Designing a minibinder against ribosomal protein L22

The target is 50S ribosomal protein L22 from Pseudonocardia.

Target sequence: MMEVEHTTGRVTARSTQARVAADVARRALDRVEGMAATDAVQSLTFSAGHLCEPVARLIDAALAHATRVLHVPAALCVVESGEVGEGETVVRVRRQAHGLATWITTRTTSITVVLSVPILHSVSA

Starting binder sequence: SSSSSAVLSESERRRLARILAYIRRRGYSPETRRAVRQVIREAARQGKWALVVVLQEIRKARAQQ

Computed backbone of the complex, before any changes:
């Protein structure tokens, strides 16, 4: 589940159940912090050796919010920071023959990405 | 309210000149690439968007070499 919100000059996107190893996500964030967010998405989606689709999706979600809600140019958004932690455990019930059930748990990763965005002021009356 | 200027201030020009001199002396090593990205993060947090644009272009141009 992805959540996106903003404060003055910042857009934050968070996933609490990312299906990616935490160390992979951390390395991906370290490599793109300070990049233009549009370049970061392209690198994490297409550049061999740097792929991390879950992080790319978060940055892209933050960019969409910045452009649609805040009306800022995507090219100006900068990957400011990221945080990686333990995500929510997903529990599934698998039914088996003879009326037995088992519980399957999957560990996930929590990822938060913050973009710096320009602050636009309206001058219209 | 007035919009902010697209031109670099005197302090921003000095900072850019120091960055360019550093790159010229040391080359665009992994350490230098990371330092430039950190300067971009700081400039963005300070709202110095003209400097951000210029530094992003330098970063991109150097990545193609």
């Amino acid at each position: 589940m992805m959540e996106v919100e903003h404060t003055t000059g910042r857009v934050t996107a968070r996933s609490t159940q990312a299906r990616v190893a935490a160390d992979v996500a951390r390395r991906a964030l370290d490599r793109v912090e300070g990049m233009a967010a549009t370049d970061a998405v392209q690198s994490l989606t297409f550049s061999a050796g740097h792929l991390c689709e879950p992080v790319a999706r978060l940055i892209d979600a933050a960019l969409a919010h910045a452009t649609r809600v805040l009306h800022v140019p995507a090219a100006l958004c900068v990957v400011e920071s990221g945080e990686v932690g333990e995500g929510e455990t997903v529990v599934r019930v698998r039914r088996q023959a003879h009326g037995l059930a088992t519980w399957i748990t999957t560990r996930t990763t929590s990822i938060t990405v913050v973009l710096s965005v320009p602050i636009l002021h309206s001058v219209s009356a | 309210s007035s919009s902010s200027s697209a031109v670099l201030s005197e302090s921003e020009r000095r900072r850019l000149a120091r960055i360019l001199a550093y790159i010229r002396r040391r080359g665009y090593s992994p350490e230098t690439r990371r330092a430039v990205r950190q300067v971009i993060r700081e400039a963005a947090r300070q709202g110095k968007w003209a400097l951000v644009v210029v530094l992003q272009e330098i970063r991109k141009a150097r990545a193609q070499q």

All structures and binding effects described here are predicted by computation, and none has been measured.

Mutant 1. The first parent, or running best, is the starting binder. Its R45, in helix 2, forms a salt bridge with target E80 but lies near the like-charged target R10. Its R59, in helix 3, rests against target M35 and pairs with target D39. What happens with R45->A and R59->Y?

Result: The mutant is a far poorer predicted binder, with no reliable placement on the target. Losing both salt bridges probably outweighs any relief from repulsion, though the edits cannot be judged separately.

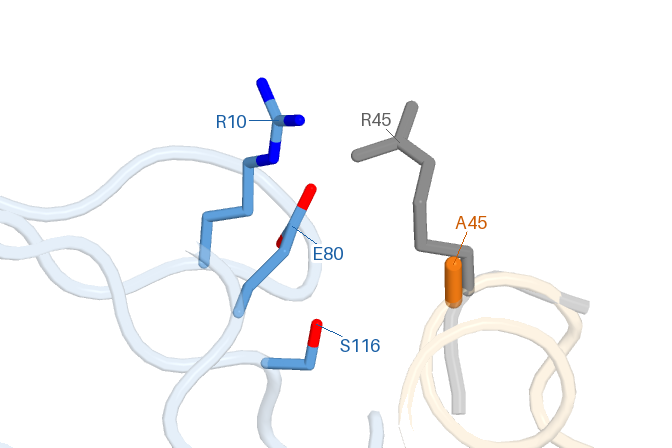
R45->A overlaid on the parent's pose near target R10, E80 and S116, with the old side chain gray, the new one orange and target residues blue. Throughout, dashed lines are the polar contacts of just the one model drawn; a bond that most other predictions lack is treated as absent in the text.

Mutant 2. Binder R41, in helix 2, lies against target E33 and G34, pairs with E33 and hydrogen-bonds to the backbone of target E80. Binder Q56, in helix 3, hydrogen-bonds to the G34 backbone and touches target A36. How do R41->Q and Q56->L fare?

Result: They are predicted to impair binding severely, and no dependable complex emerges. Glutamine lacks arginine's charge and leucine's side chain cannot hydrogen-bond, but which change matters is unresolved here.

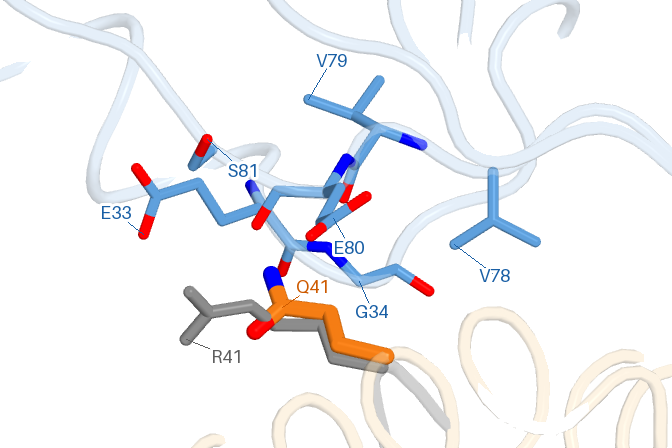
R41->Q overlaid on the parent's pose near target E33, G34 and E80.

Mutant 3. Binder S3, in the N-terminal loop, has no lasting contact with the target, while K60, in helix 3, only grazes target D39. What follows from S3->Y and K60->R?

Result: This mutant comes out ahead in the prediction and becomes the parent, carrying both edits forward. R60 forms a salt bridge with D39, while Y3 stays off the interface. Arginine's longer reach and broad charged tip offer a likely explanation, although it is not tested alone.

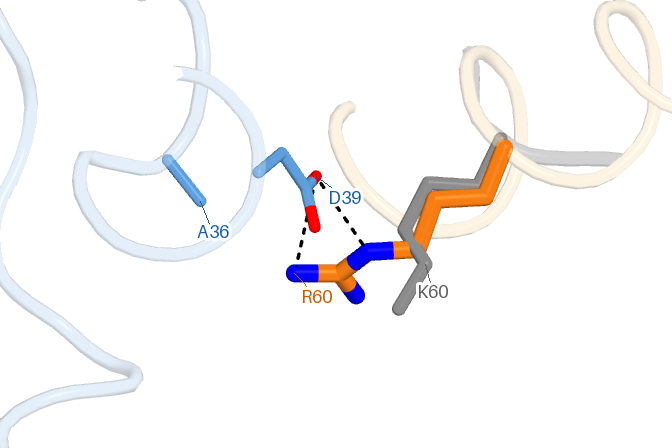
K60->R beside target A36 and D39.

Mutant 4. Binder I40, in helix 2, sits against target V78. Binder W49, in helix 3, covers target S116, V117 and P118. What is the effect of I40->V with W49->T?

Result: Affinity is expected to fall sharply, and the binder's position becomes uncertain. Both edits shrink nonpolar side chains, threonine being much smaller than tryptophan, so the target's hydrophobic surface may be left poorly covered.

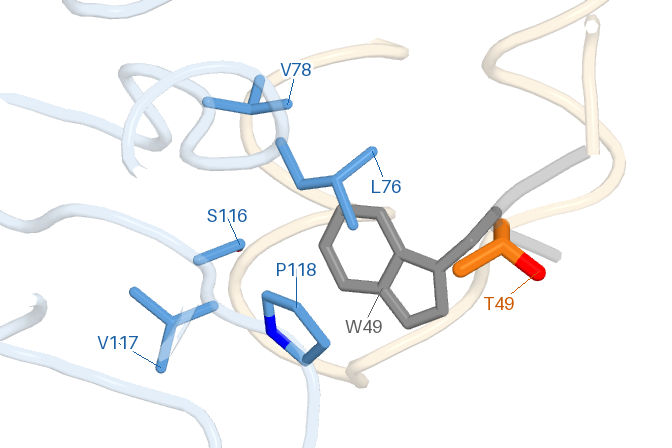
W49->T overlaid on the parent's pose near target V78, S116, V117 and P118.

Mutant 5. In helix 3, binder V53 just brushes target L76, and R59 contacts target M35 and D39. How does a mutant with V53->A and R59->Y compare?

Result: It comes out far behind in the prediction, without a trustworthy binding arrangement. Tyrosine cannot replace the charge pairing with D39. Alanine could also weaken packing within the binder, so the loss cannot be assigned to position 59 alone.

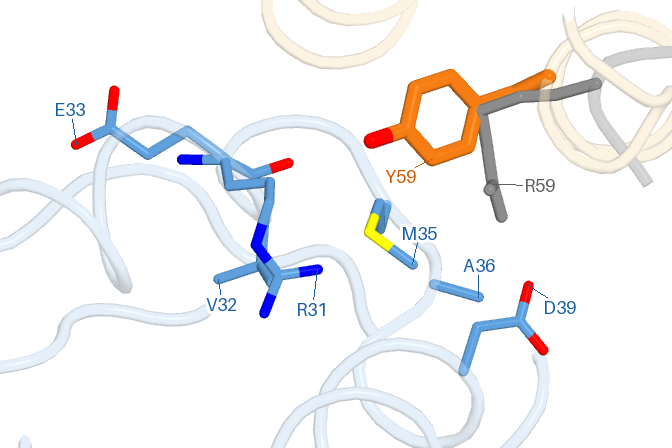
R59->Y overlaid on the parent's pose near target M35, A36 and D39.

Mutant 6. Binder I40 makes a nonpolar contact with target V78, and R59 lies against target M35 while pairing with D39. What do I40->Q and R59->Y do together?

Result: Predicted binding is greatly impaired, and the model cannot settle on a complex. A polar amide is probably an unsuitable neighbour for V78, and the R59 salt bridge is forfeited too. Every mutant containing Y59 has fared badly, though always with a second edit.

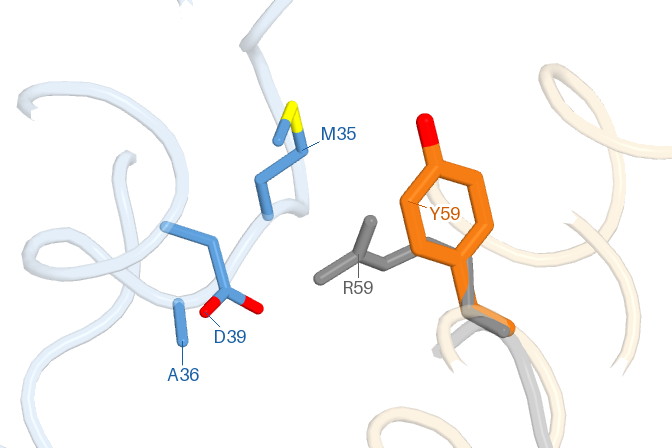
R59->Y overlaid on the parent's pose, with target M35, A36 and D39 drawn.

Mutant 7. Binder R41 contacts target E33, G34 and the E80 backbone, and binder R59 contacts target M35 and D39. What comes of R41->K and R59->A?

Result: The mutant is a poorer predicted binder. K41 keeps the E33 salt bridge and the contact with G34 but loses the hydrogen bond to E80, and A59 no longer reaches the target. Binder R37 now touches M35, giving up its packing against E33 and its hydrogen bonds to the target's D30 and E33 backbones. These combined losses plausibly explain the decline.

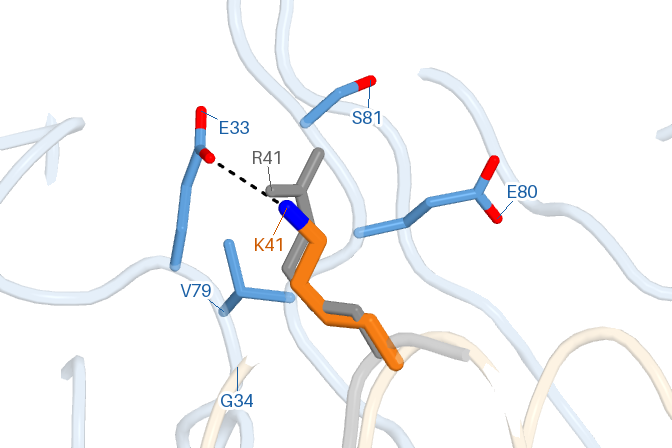
R41->K beside target E33, G34 and E80.

Mutant 8. In helix 2, binder R37 hydrogen-bonds to the backbones of target D30, R31 and E33 and lies along E33 and G34. Binder A44, in the same helix, touches target V78. How do R37->N and A44->V affect the design?

Result: They are expected to reduce affinity greatly, leaving no credible docking position. Asparagine is probably too short to reach the backbone groups that arginine engages, and a branched valine may crowd V78. Either could be responsible.

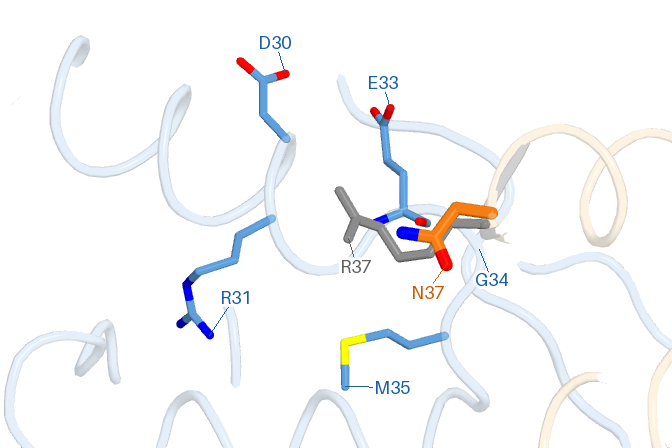
R37->N overlaid on the parent's pose near target D30, R31, E33 and G34.

Mutant 9. Binder R37 hydrogen-bonds to the target backbone at D30, R31 and E33, while R59 meets target M35 and D39. Where do R37->Q and R59->F leave the mutant?

Result: It falls far behind the parent in the prediction, with its placement unresolved. Glutamine has less reach and fewer hydrogen-bond donors than arginine. Phenylalanine might suit M35 but cannot pair with D39. The two edits probably strip polar anchors from both contacting helices.

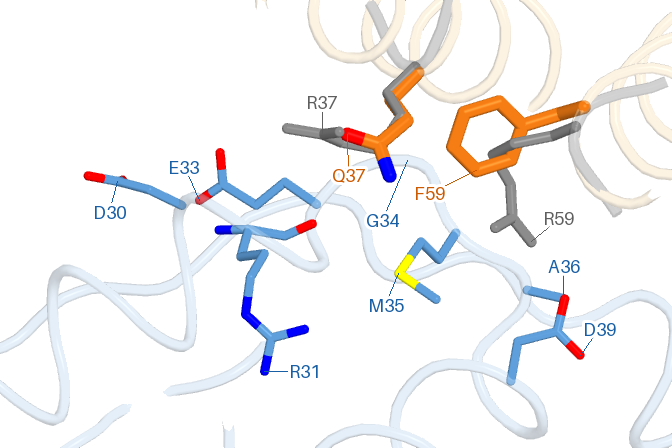
R37->Q and R59->F overlaid on the parent's pose near target D30, R31, E33, M35 and D39.

Mutant 10. Binder R41 has its salt bridge to target E33, its contact with G34 and its hydrogen bond to the E80 backbone. Binder K48, in the loop between helices 2 and 3, makes no persistent target contact. What happens with R41->V and K48->Q?

Result: The pair is predicted to improve binding, and both edits pass into the new parent. V41 gives up arginine's interactions and simply rests against E80, while Q48 remains away from the target. Binder W49 gains a contact with target V78. A compact side chain at 41 may let the nonpolar surfaces fit more closely, though Q48 could also contribute.

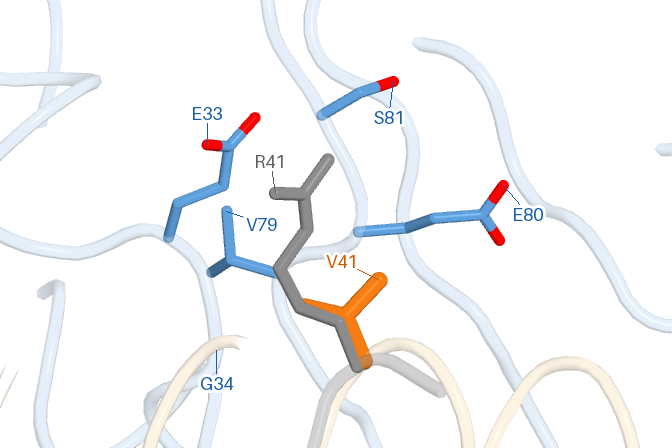
R41->V beside target E33, G34 and E80.

Mutant 11. Binder V41 rests against target E80. In this parent, Q56 hydrogen-bonds to the backbones of target G34 and A36 and touches M35 and A36. What is the outcome of V41->R and Q56->L?

Result: The mutant is a much poorer predicted binder and finds no convincing position on the target. Earlier parents docked with R41, so the loss of glutamine's hydrogen bonds is the likelier main cause.

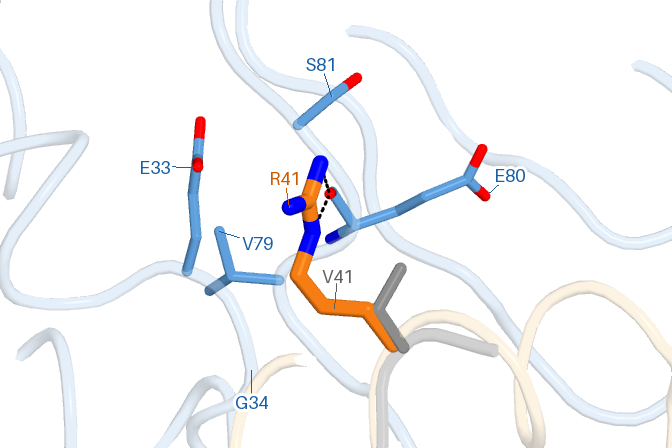
V41->R beside target E33, G34 and E80.

Mutant 12. Binder A6, in the N-terminal loop, has no regular target contact, and V41 touches target E80. How does A6->L with V41->R turn out?

Result: Affinity is expected to decrease. L6 stays clear of the target, while R41 recovers the E33 salt bridge, the packing on E33 and G34, and the hydrogen bond to E80. These added contacts do not explain the decline. One possibility is that they fail to repay the cost of immobilizing a long side chain and stripping water from its charge.

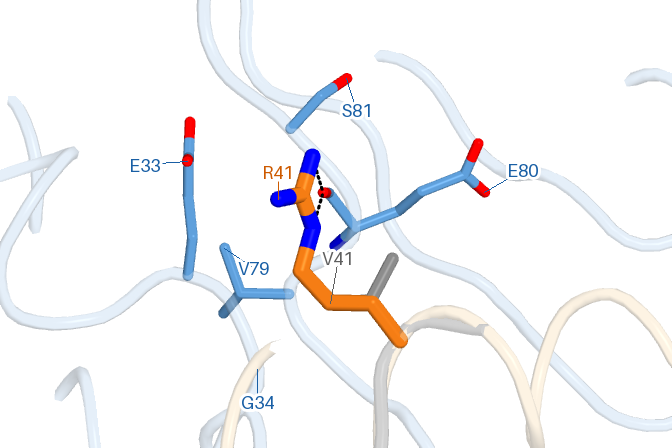
V41->R with target E33, G34, V79 and E80 drawn.

Mutant 13. Binder R15, in helix 1, lies outside the interface, and V41 contacts target E80. What do R15->E and V41->R bring?

Result: This mutant comes out behind in the prediction. E15 makes no lasting target contact. R41 resumes its interactions with target E33, G34 and E80, and binder W49 loses touch with target V78. That loss may contribute, but mutant 12 declines without it, so it cannot be the general explanation.

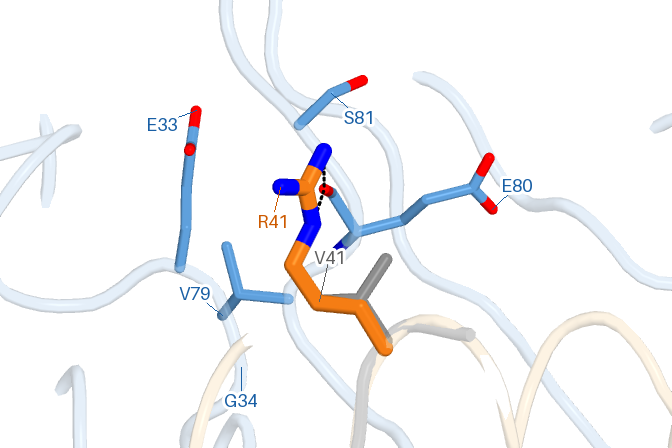
V41->R near target E33, G34, E80 and S81.

Mutant 14. Binder V41 lies against target E80, while R62, in helix 3, does not steadily touch the target. How do V41->R and R62->A compare with the parent?

Result: They are predicted to impair binding. R41 regains its earlier contacts and A62 makes none. Binder R45 loses its salt bridge with E80 as well as its closeness to target R10. Arginine at 41 has now fallen behind alongside several different edits outside the interface, which suggests that valine itself suits this site better.

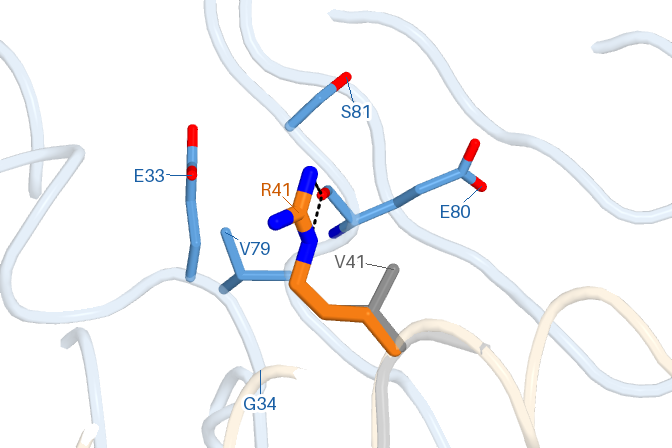
V41->R among target E33, G34, V79, E80 and S81.

Mutant 15. Binder S11, in helix 1, has no sustained target contact. Binder Q56 hydrogen-bonds to the backbones of target G34 and A36 and touches M35 and A36. What follows from S11->A and Q56->L?

Result: The edits are expected to reduce affinity drastically. A11 stays off the target. L56 still touches M35 and A36, but the hydrogen bonds are gone. Elsewhere, binder I40 and A44 leave target V78, and R37 loses its bond to the target's E33 backbone. I40 now touches G34, and R59 hydrogen-bonds to its backbone. Glutamine therefore seems to help hold the whole interface in register.

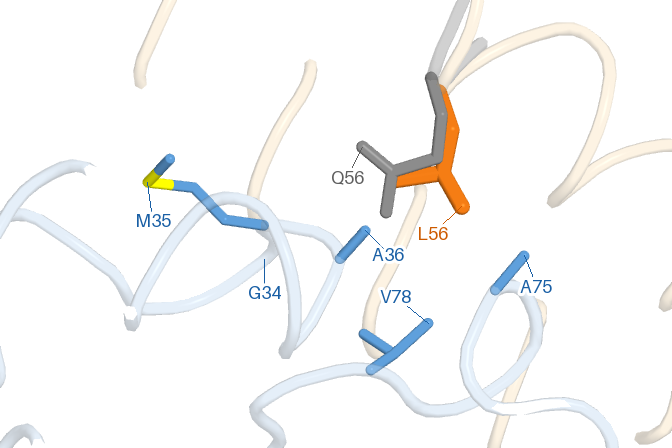
Q56->L beside target G34, M35, A36 and V78.

Mutant 16. Binder S1, at the N-terminus, does not engage the target, while Q56 lies against target M35 and A36 and bonds to the G34 and A36 backbones. What is the effect of S1->Q and Q56->L?

Result: The mutant comes out far behind in the prediction. Q1 makes no steady contact, and L56 keeps only the packing. The rearrangement of mutant 15 recurs, with binder R59 also bonding to the target's E33 backbone. A similar shift with a different remote edit points to L56 as the cause, probably because it leaves polar backbone groups without a suitable partner.

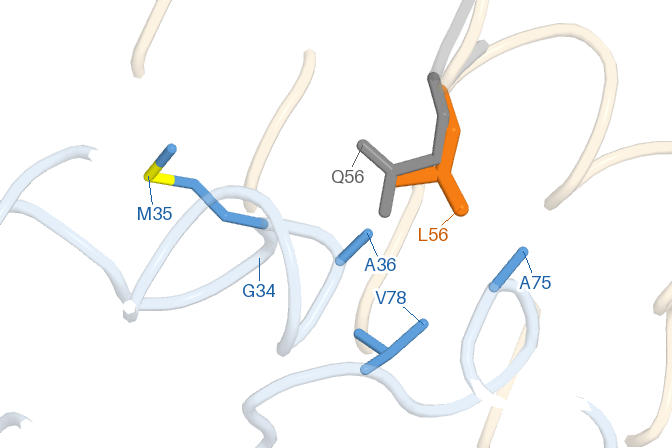
Q56->L with target G34, M35, A36, A75 and V78 drawn.

The best design overall is mutant 10, which carries S3->Y, R41->V, K48->Q and K60->R. It is a better predicted binder than the starting design, and its interface is modelled with confidence.

Final binder sequence: SSYSSAVLSESERRRLARILAYIRRRGYSPETRRAVRQVIVEAARQGQWALVVVLQEIRRARAQQ

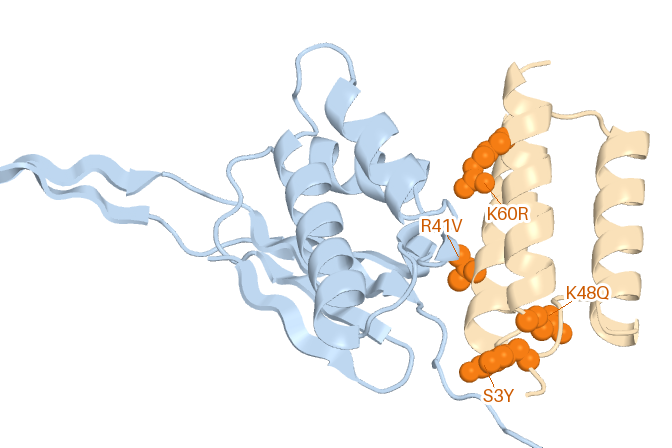
The whole final complex, with the target pale blue, the binder pale orange and the side chains that differ from the start shown as orange spheres.

Against this target, the predictions favor an interface carried by binder helices 2 and 3 that combines backbone hydrogen bonds, nonpolar packing and salt bridges. The target backbone from D30 to A36 suits hydrogen-bonding side chains: a long arginine at binder position 37 and, with the clearest evidence, glutamine at 56. The surface formed by target V78 and S116 to P118 suits isoleucine at 40, a small alanine at 44 and a broad tryptophan at 49. Target D39 is met by arginines at 59 and 60, and target E80 by arginine at 45, with a compact valine beside it at 41.

The predictions argue against leucine at 56 and against restoring arginine at 41, despite the salt bridge it offers. They also discourage removing the charge at 45 or 59, shortening R37, enlarging A44, shrinking W49 or V53, and making position 40 smaller or polar. These last cautions are less certain, because each comes from paired edits in which both residues touch the target.